# Notebook: fitting a helical minibinder to a SnoaL-like domain

## The chemical problem

The target is a SnoaL-like domain-containing protein from Streptomyces. The site mixes three kinds of chemistry. One target helix offers a greasy, partly aromatic face (L84, W85, V89, L92), and acidic residues (E73, E77, E80, E87) surround it. Beside it, a strand around T75 exposes backbone groups that can hydrogen-bond. A binder has to cover the grease, satisfy the backbone and respect the negative charge.

Target sequence: MSAPALPAPHTTPTAPPAPPAPQTAGAGAGAGVDEAAVHALVRDWYAALDRHEEVSGLLRMLAPQGLVMQFPEGTIEGIEGFSLWYETVTHLFFDEIHDITAVHIEPPDPAPGAGGVPGAGGELVRVGVEVRWQTRRWMAPAATSQWLGFDAAQSWTLTPAPDGSLRILTYRVDSLTPLPGSAPL

Starting binder, 63 residues: MTLAEKIREAEEDGVFKKYGSGLFRFFKLLLENDPEAAERIYERVMRSLSPAQRRRRRRRRRR

Modelled complex:
Amino acid sequence: MSAPALPAPHTTPTAPPAPPAPQTAGAGAGAGVDEAAVHALVRDWYAALDRHEEVSGLLRMLAPQGLVMQFPEGTIEGIEGFSLWYETVTHLFFDEIHDITAVHIEPPDPAPGAGGVPGAGGELVRVGVEVRWQTRRWMAPAATSQWLGFDAAQSWTLTPAPDGSLRILTYRVDSLTPLPGSAPL
Amino acid sequence: MTLAEKIREAEEDGVFKKYGSGLFRFFKLLLENDPEAAERIYERVMRSLSPAQRRRRRRRRRR
């Protein structure tokens, strides 16, 4: 009795084509935003999720106050809510792969903040993130799993931290579009 | 009381409210797929309740 002939093609995307060069909306992002830091954060976030890293590794990428993550199923709030969510989903899903297909850094808001000091420690960076997510989920009580695949479009805001790093403040899944053959979520 | 009933009661009592509206949905999925993990997370959440929250829940469960 053979396993399905091609379970492996459903568990990993082929290496995506080279992502389009990260696109800044014009050159305005360079004045107050380290675009390489944005790309590194997005890359490091999904690499950590795919490896199911210890939660402390993910917490360093999150705002310690005011975190909001919005999923189609509902909202998760704060680093405590994230930590519970993370423990939950790392027991549900395995063999996770997030292939980043686009990162769009929005230009800063043209209206200056009160006082008009751009980048003075509080300016938010808005980022569009597109990923192809593939994973497997256990079909308890059976000793089988099912493959899930989605293209996700997301809207993030990032806040600078005192150490100069960028942290995720808001994280919204705008859409999840199933790939052909995906089980429903 | 089953774990599923305990989790539903905790949600009705607002225990998960500070974590946002979506945690309960993910937690129910976990209960279906890994009930031992769900129990550990539930117990951790219950241990973190404030004294006022614990007192309020005891009054609701009075005989």

All poses and outcomes here are computer predictions, and only experiments could confirm them. Each mutant is compared with the baseline, the best design so far, and replaces it only by scoring above it.

In the starting model, binder residues 19 to 33 supply most of the contacts, and A37, I41, R44 and V45 on the next helix add the rest.

## S21E + A37K

This mutant scores far below the baseline, which stays unchanged. In the baseline, S21 bonds to the target's T75 through both its backbone and its side chain, while A37 rests against the target's H91. The mutant has no reliable predicted pose, so its new contacts cannot be read. One plausible factor is that E21 brings negative charge near the target's acidic E73, but the two replacements are not separated.

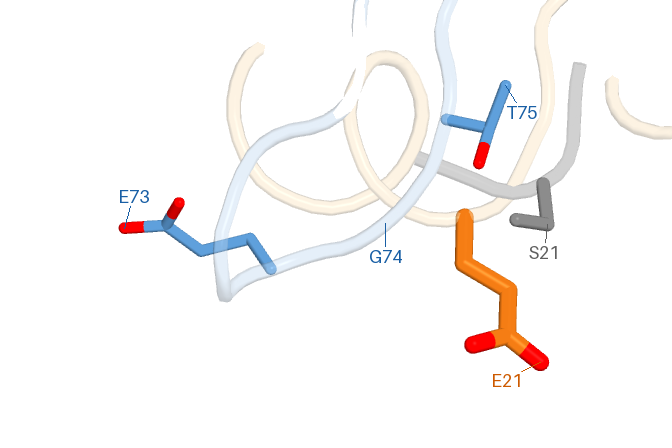
Close-up of S21E laid onto the earlier pose, with the old side chain gray, the new one orange and target residues E73, G74 and T75 blue. Only one of the repeated predictions is pictured each time, with dashes for its possible hydrogen bonds; the text follows the consensus of the predictions, so the two can differ.

## Y19R

Scoring far below the baseline, this mutant is dropped. Y19 shares a backbone hydrogen bond with the target's E77 and lies against the target's E80, G81 and L84. With R19 the model gives no trustworthy pose. Arginine could in principle attract the nearby acids, but it lacks tyrosine's aromatic ring, which may matter beside L84.

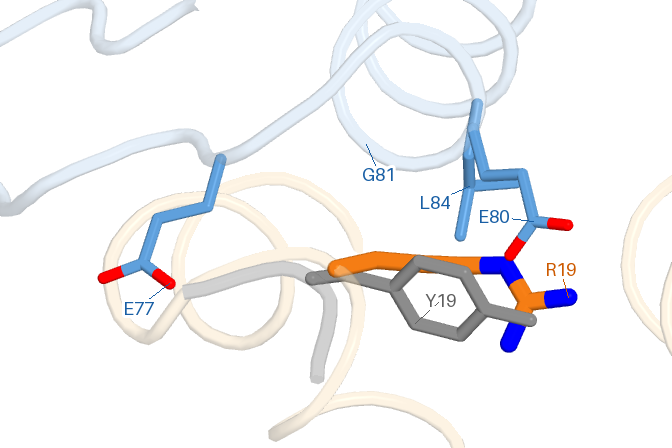
Close-up of Y19R beside target residues E77, E80, G81 and L84.

## L29E + A37Y

This mutant scores below the baseline and is not kept. E29 still touches the target's L92, as L29 did. Y37 adds a side-chain hydrogen bond to the backbone of the target's E87 and keeps contact with H91, though the binder's I41 loses its contact with E87. A charged E29 against greasy L92 is a likely weakness, but the pair cannot be split.

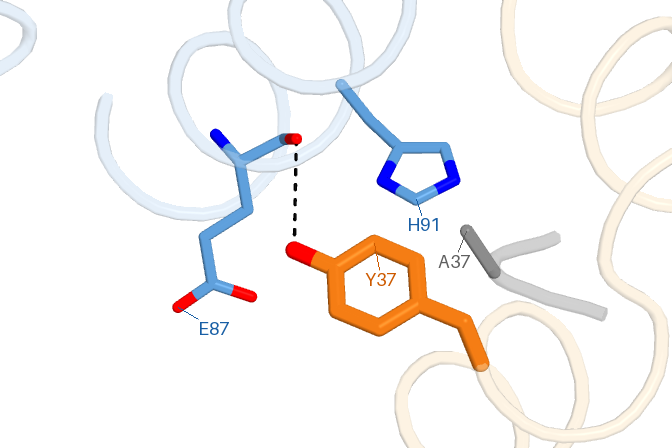
Close-up of A37Y beside target residues E87 and H91.

## Y19V + F26Y

The mutant scores below the baseline, which carries on as before. V19 loses the backbone bond to the target's E77 and only grazes E77 and G81. Y26 keeps E73 but trades the target's W85 and V89 for L92 and F93. The binder's R25 now sits near the target's R137, a like charge, while bonding to the backbone of L185. Valine is probably too small to replace tyrosine's contacts, though F26Y may contribute too.

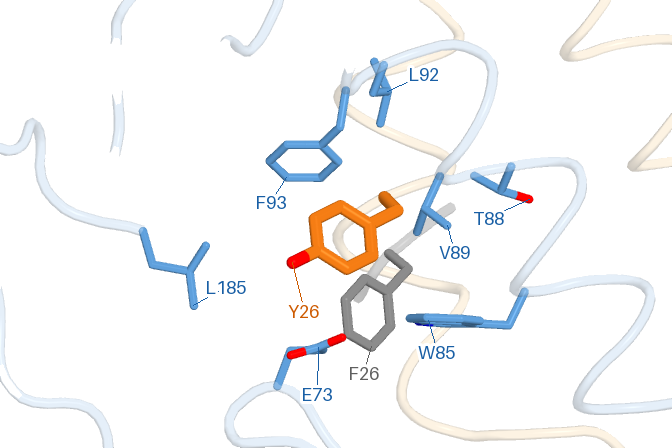
Close-up of F26Y among target residues E73, W85, T88, V89, L92, F93 and L185.

## Y19L + S21N

This one also scores below the baseline and is set aside. L19 holds on to the target's L84 but loses E77, E80 and G81. N21 gives up both bonds to T75 and makes only slight contact with E73 and G74, and the binder's G22 loses its own backbone bond to T75. R25 gains a salt bridge with the target's E73, evidently not enough to compensate. The lost hydrogen bonds are the likeliest cost, shared between the two replacements.

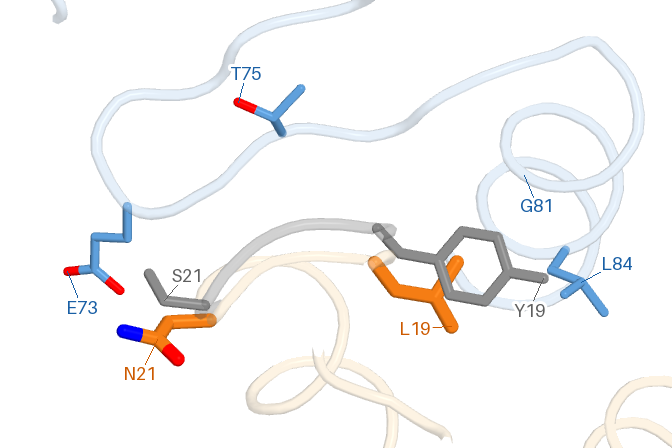
Close-up of Y19L and S21N, with the old binder laid onto the new pose, near target residues E73, T75, G81 and L84.

## S21G + N33W

The mutant scores level with the baseline, so the baseline stays. G21 has no side chain to bond T75, and Y19 loses its backbone bond to the target's E77. Against that, G22 and L23 form backbone bonds with the target's E73, and W33 reaches W138 while its side chain bonds to the backbone of H91. Gains and losses may simply cancel.

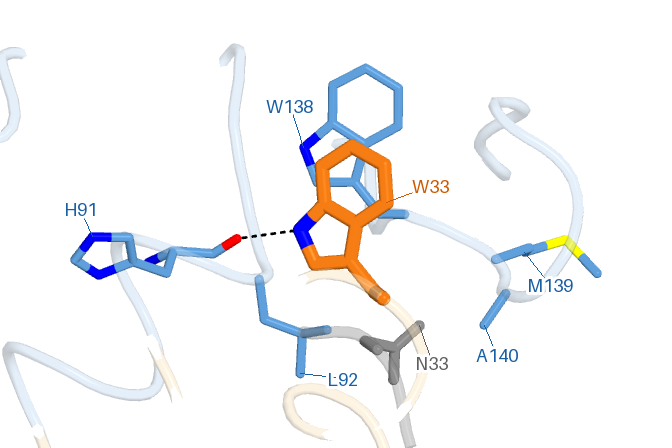
Close-up of N33W beside target residues H91, L92, W138, M139 and A140.

## Y19Q + F26L

This mutant scores far below the baseline and goes no further. Y19 and F26 together touch the target's E80, G81, L84, E73, W85 and V89, and the mutant offers no dependable pose to show what replaces those contacts. Both replacements remove an aromatic ring, a plausible loss at a partly aromatic site, but neither can be blamed alone.

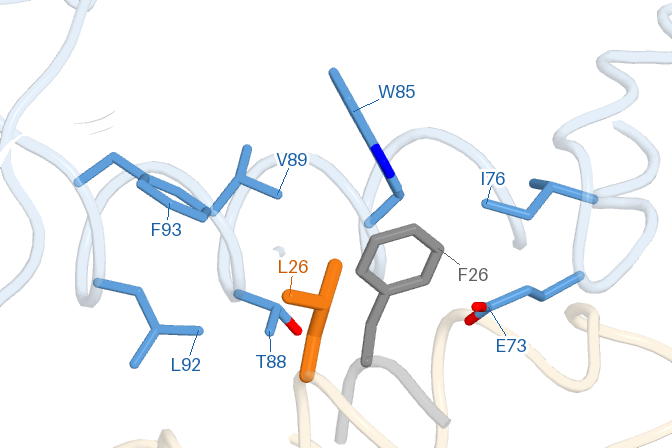
Close-up of F26L among target residues E73, I76, W85, T88, V89, L92 and F93.

## L30Y

Alone, this replacement scores below the baseline, so L30 stays. Leucine touches the target's T88, H91 and L92, whereas Y30 keeps only T88. Nearby, the binder's L23 loses W85 and R44 picks up L84. Tyrosine is bulkier and more polar than leucine, and probably suits this spot less well.

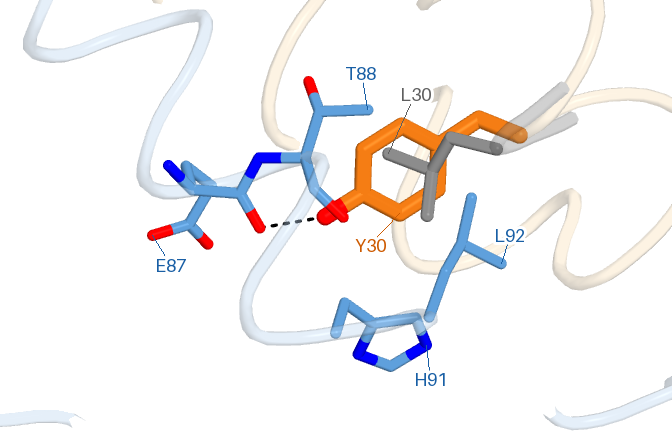
Close-up of L30Y beside target residues E87, T88, H91 and L92.

## G20Y

The mutant scores below the baseline, and glycine is retained. G20 merely brushes the target's T75 and E77, while Y20 reaches L84. The neighbors pay for it: G22 loses its backbone bond to T75, R25 loses E73, and F26 swaps W85 for L92. A large side chain where there was none probably disturbs the residues around it.

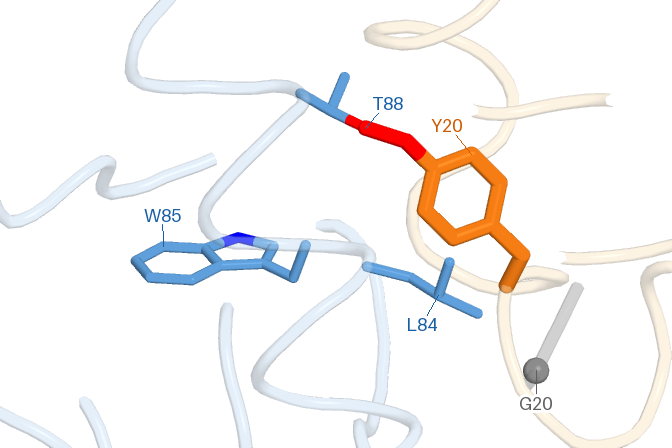
Close-up of G20Y, with the old binder laid onto the new pose, near target residues L84, W85 and T88.

## N33Q

This mutant scores above the baseline and becomes the new one. Q33 keeps N33's contact with the target's L92 and adds W138 and A140. The binder's F26 also moves, leaving W85 for L92, F93 and L185. Glutamine has the same amide group as asparagine on a longer chain, which likely explains the extra reach.

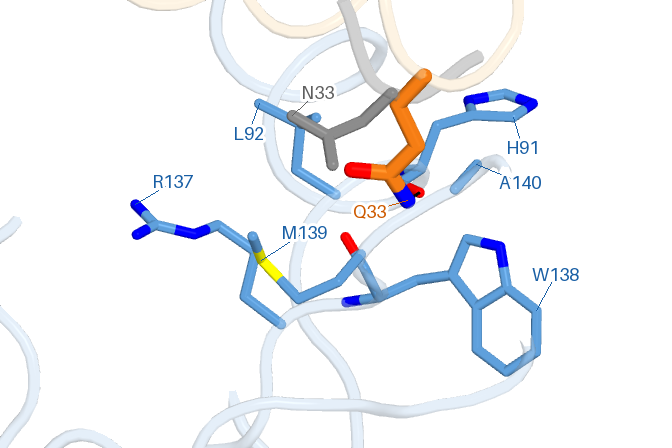
Close-up of N33Q beside target residues H91, L92, R137, W138, M139 and A140.

## F26A + L29Q

Built on N33Q, this mutant scores above the baseline, and both replacements are carried forward. The pose shifts. F26 had touched the target's E73, V89, L92, F93 and L185, while A26 makes a backbone hydrogen bond to E73. L29 had touched L92 and R137, and Q29 has no lasting contact. The binder's F24 now covers L84, W85 and T88, although Y19 and L23 lose L84 and G22 loses its bond to T75. Small A26 may give the binder room to resettle, but the pair's effects are not isolated.

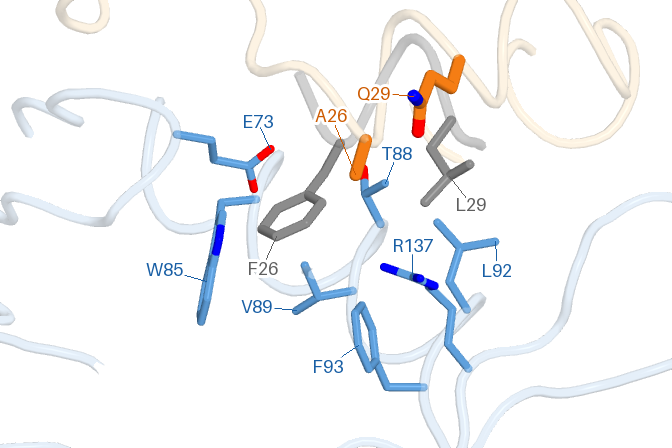
Close-up of F26A and L29Q among target residues E73, W85, T88, V89, L92, F93 and R137.

## Y19F + F24Y

The mutant scores far below the baseline and is discarded. F19 keeps the backbone bond to the target's E77 and the contacts with E80 and G81, and gains L84. Y24, however, loses all of F24's contacts with E73, L84, W85 and T88. The pose shifts again, with L23 taking over L84 and W85, G22 regaining its bond to T75, and F27 and I41 losing contacts. These mixed changes do not clearly explain so large a drop.

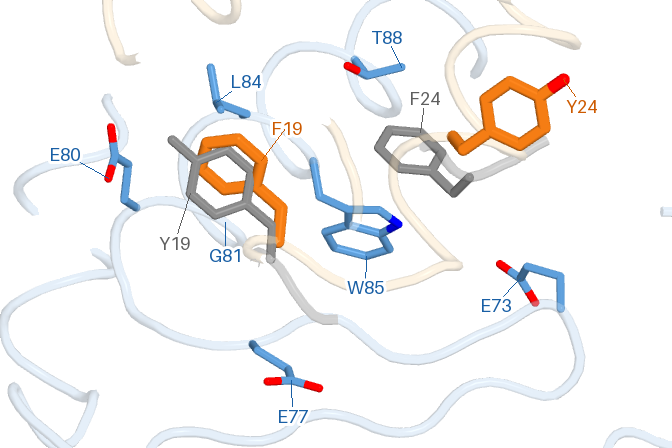
Close-up of Y19F and F24Y among target residues E73, E77, E80, G81, L84, W85 and T88.

## Y19F

On its own, this replacement scores below the baseline, so Y19 remains. F19 preserves every listed contact: the backbone bond to the target's E77, and its place against E80 and G81. The contacts therefore don't explain the result. The only chemical difference is the missing hydroxyl.

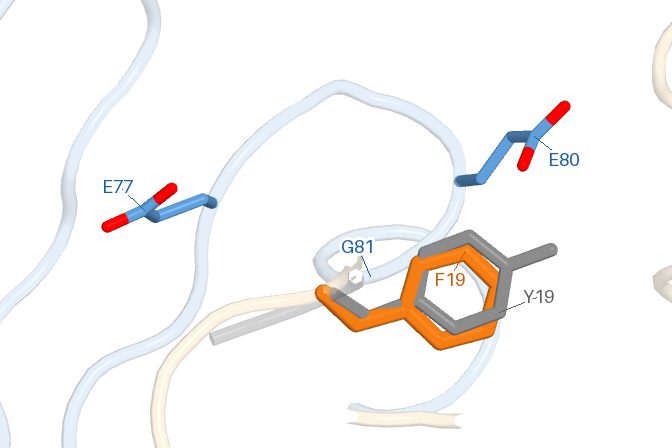
Close-up of Y19F beside target residues E77, E80 and G81.

## F24Y + V45W

This mutant scores about level with the baseline, and neither replacement is kept. Y24 again has no lasting target contact. W45 touches only L84, where V45 also reached the target's S83 and E87. The pose shifts: Y19 and L23 return to L84 and G22 to T75, while S21 loses its side-chain bond to T75 and F27 loses L84 and T88. Regained and lost contacts may offset one another.

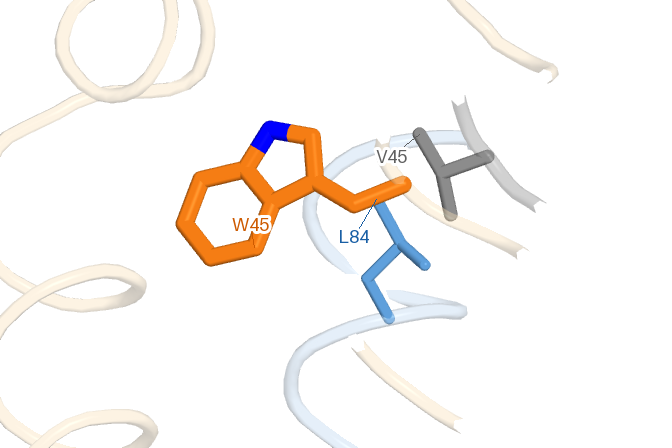
Close-up of V45W, with the old binder laid onto the new pose, near target residue L84.

## L30Y + I41V

Scoring far below the baseline, this mutant is rejected. L30 touches the target's H91, and I41 touches E87, T88 and H91. No reliable pose emerges for the mutant, so its contacts cannot be compared. Valine is slightly smaller than isoleucine and tyrosine more polar than leucine; either change, or both, could hurt.

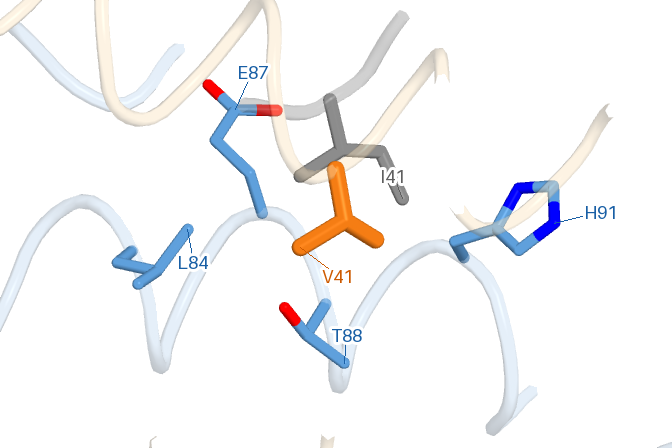
Close-up of I41V laid onto the earlier pose, near target residues L84, E87, T88 and H91.

## F24Q

The mutant scores far below the baseline, which keeps F24. Q24 loses the target's E73, L84, W85 and T88. As the pose shifts, Y19 gains a hydrogen bond to E80 and contact with L84, and G22 recovers its bond to T75, but F27 loses L84 and T88 and I41 loses H91. Polar glutamine is probably a poor substitute for a greasy aromatic ring here.

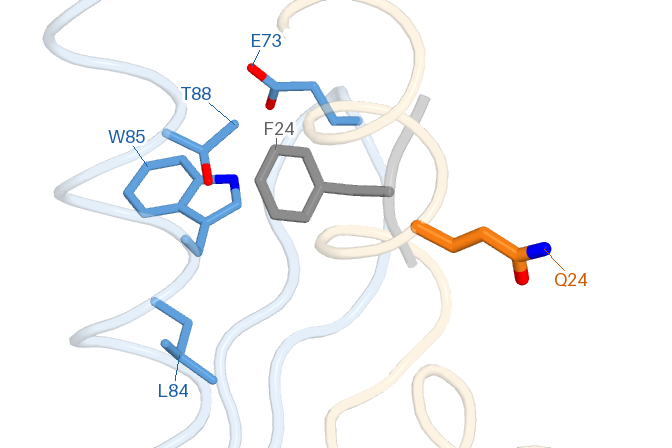
Close-up of F24Q beside target residues E73, L84, W85 and T88.

## F27L + R44K

This mutant scores above the baseline, and both replacements are adopted. L27 only skims the target's T88, where F27 touched L84 as well. K44 keeps R44's salt bridge with the target's E87 and also lies against it. The pose shifts: Y19 and L23 regain L84 and G22 its bond to T75, while F24 gives up L84, W85 and T88. Lysine's positive charge plausibly preserves the pairing with E87, but the gain belongs to the pair.

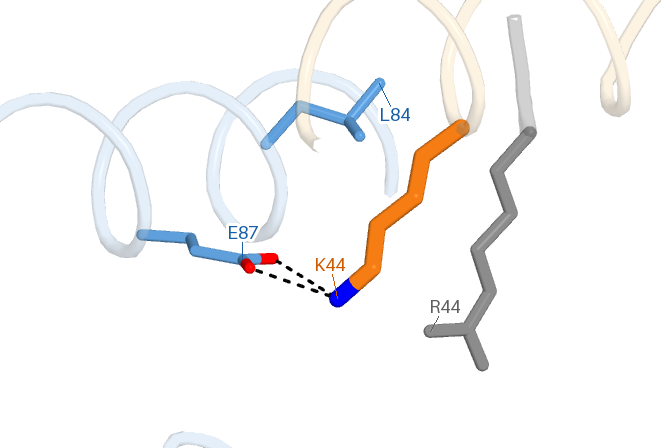
Close-up of R44K, with the old binder laid onto the new pose, near target residues L84 and E87.

## R8E + S50P

The mutant scores on a par with the baseline, which stands. Neither position has a lasting target contact before or after replacement, so a neutral result is unsurprising, even with a reversed charge at position 8.

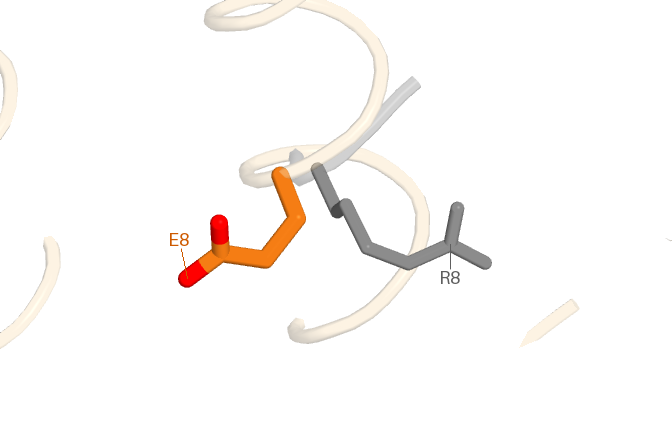
Close-up of R8E, with no target residue near enough to be drawn.

## The best design

The best design is the F27L + R44K mutant, which carries N33Q, F26A, L29Q, F27L and R44K together. It scores far above the starting design, and its modelled interface is confident. Whether it binds in reality is unknown.

Final binder: MTLAEKIREAEEDGVFKKYGSGLFRALKQLLEQDPEAAERIYEKVMRSLSPAQRRRRRRRRRR

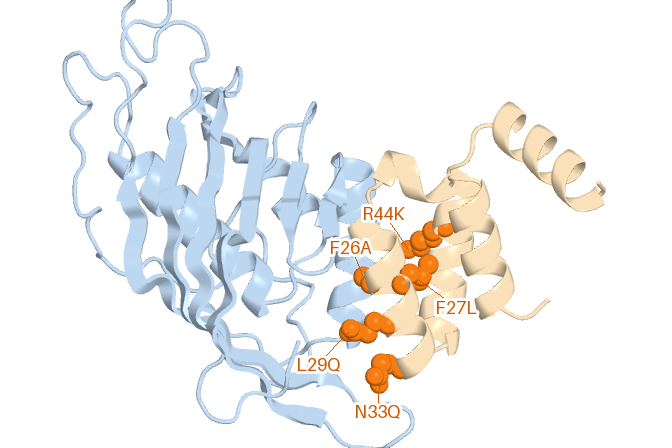
The whole final complex, with the target pale blue, the binder pale orange and the side chains that differ from the start shown as orange spheres.

## What this target wants from a binder

The predictions favor tyrosine at binder position 19, beside the target's E77, E80, G81 and L84. Every replacement tried there scores lower, alone or in a pair, and even phenylalanine falls short for reasons the contacts don't show.

At the strand edge, S21 and G22 hydrogen-bond to the target's T75. Small residues look suitable: glutamate and asparagine at 21 appear only in lower-scoring pairs, while glycine appears in a neutral one. Position 20 favors glycine over tyrosine.

Over the greasy helix, L23 covers L84 and W85, and L30 covers T88, H91 and L92. Leucine is favored over tyrosine at 30. Phenylalanine is favored over glutamine at 24, although F24 has no listed contact in the final model; tyrosine there gives mixed results in pairs.

More grease is not always better. Alanine at 26 and glutamine at 29 arrive together in a higher-scoring mutant, as does leucine at 27 alongside R44K. At 33, glutamine alone improves on asparagine, and in the final model it rests against L92.

On the second helix, a positive side chain at 44 suits the target's acidic E87, with lysine and arginine both forming the salt bridge. A37, I41 and V45 complete the contacts, but their replacements were tried only in pairs, so preferences there remain tentative.

The main things to avoid are losing Y19, putting a polar side chain at 24, and crowding positions 20 or 30 with tyrosine. Added negative charge near the target's acids is a reasonable further caution, though E21 was never tested alone.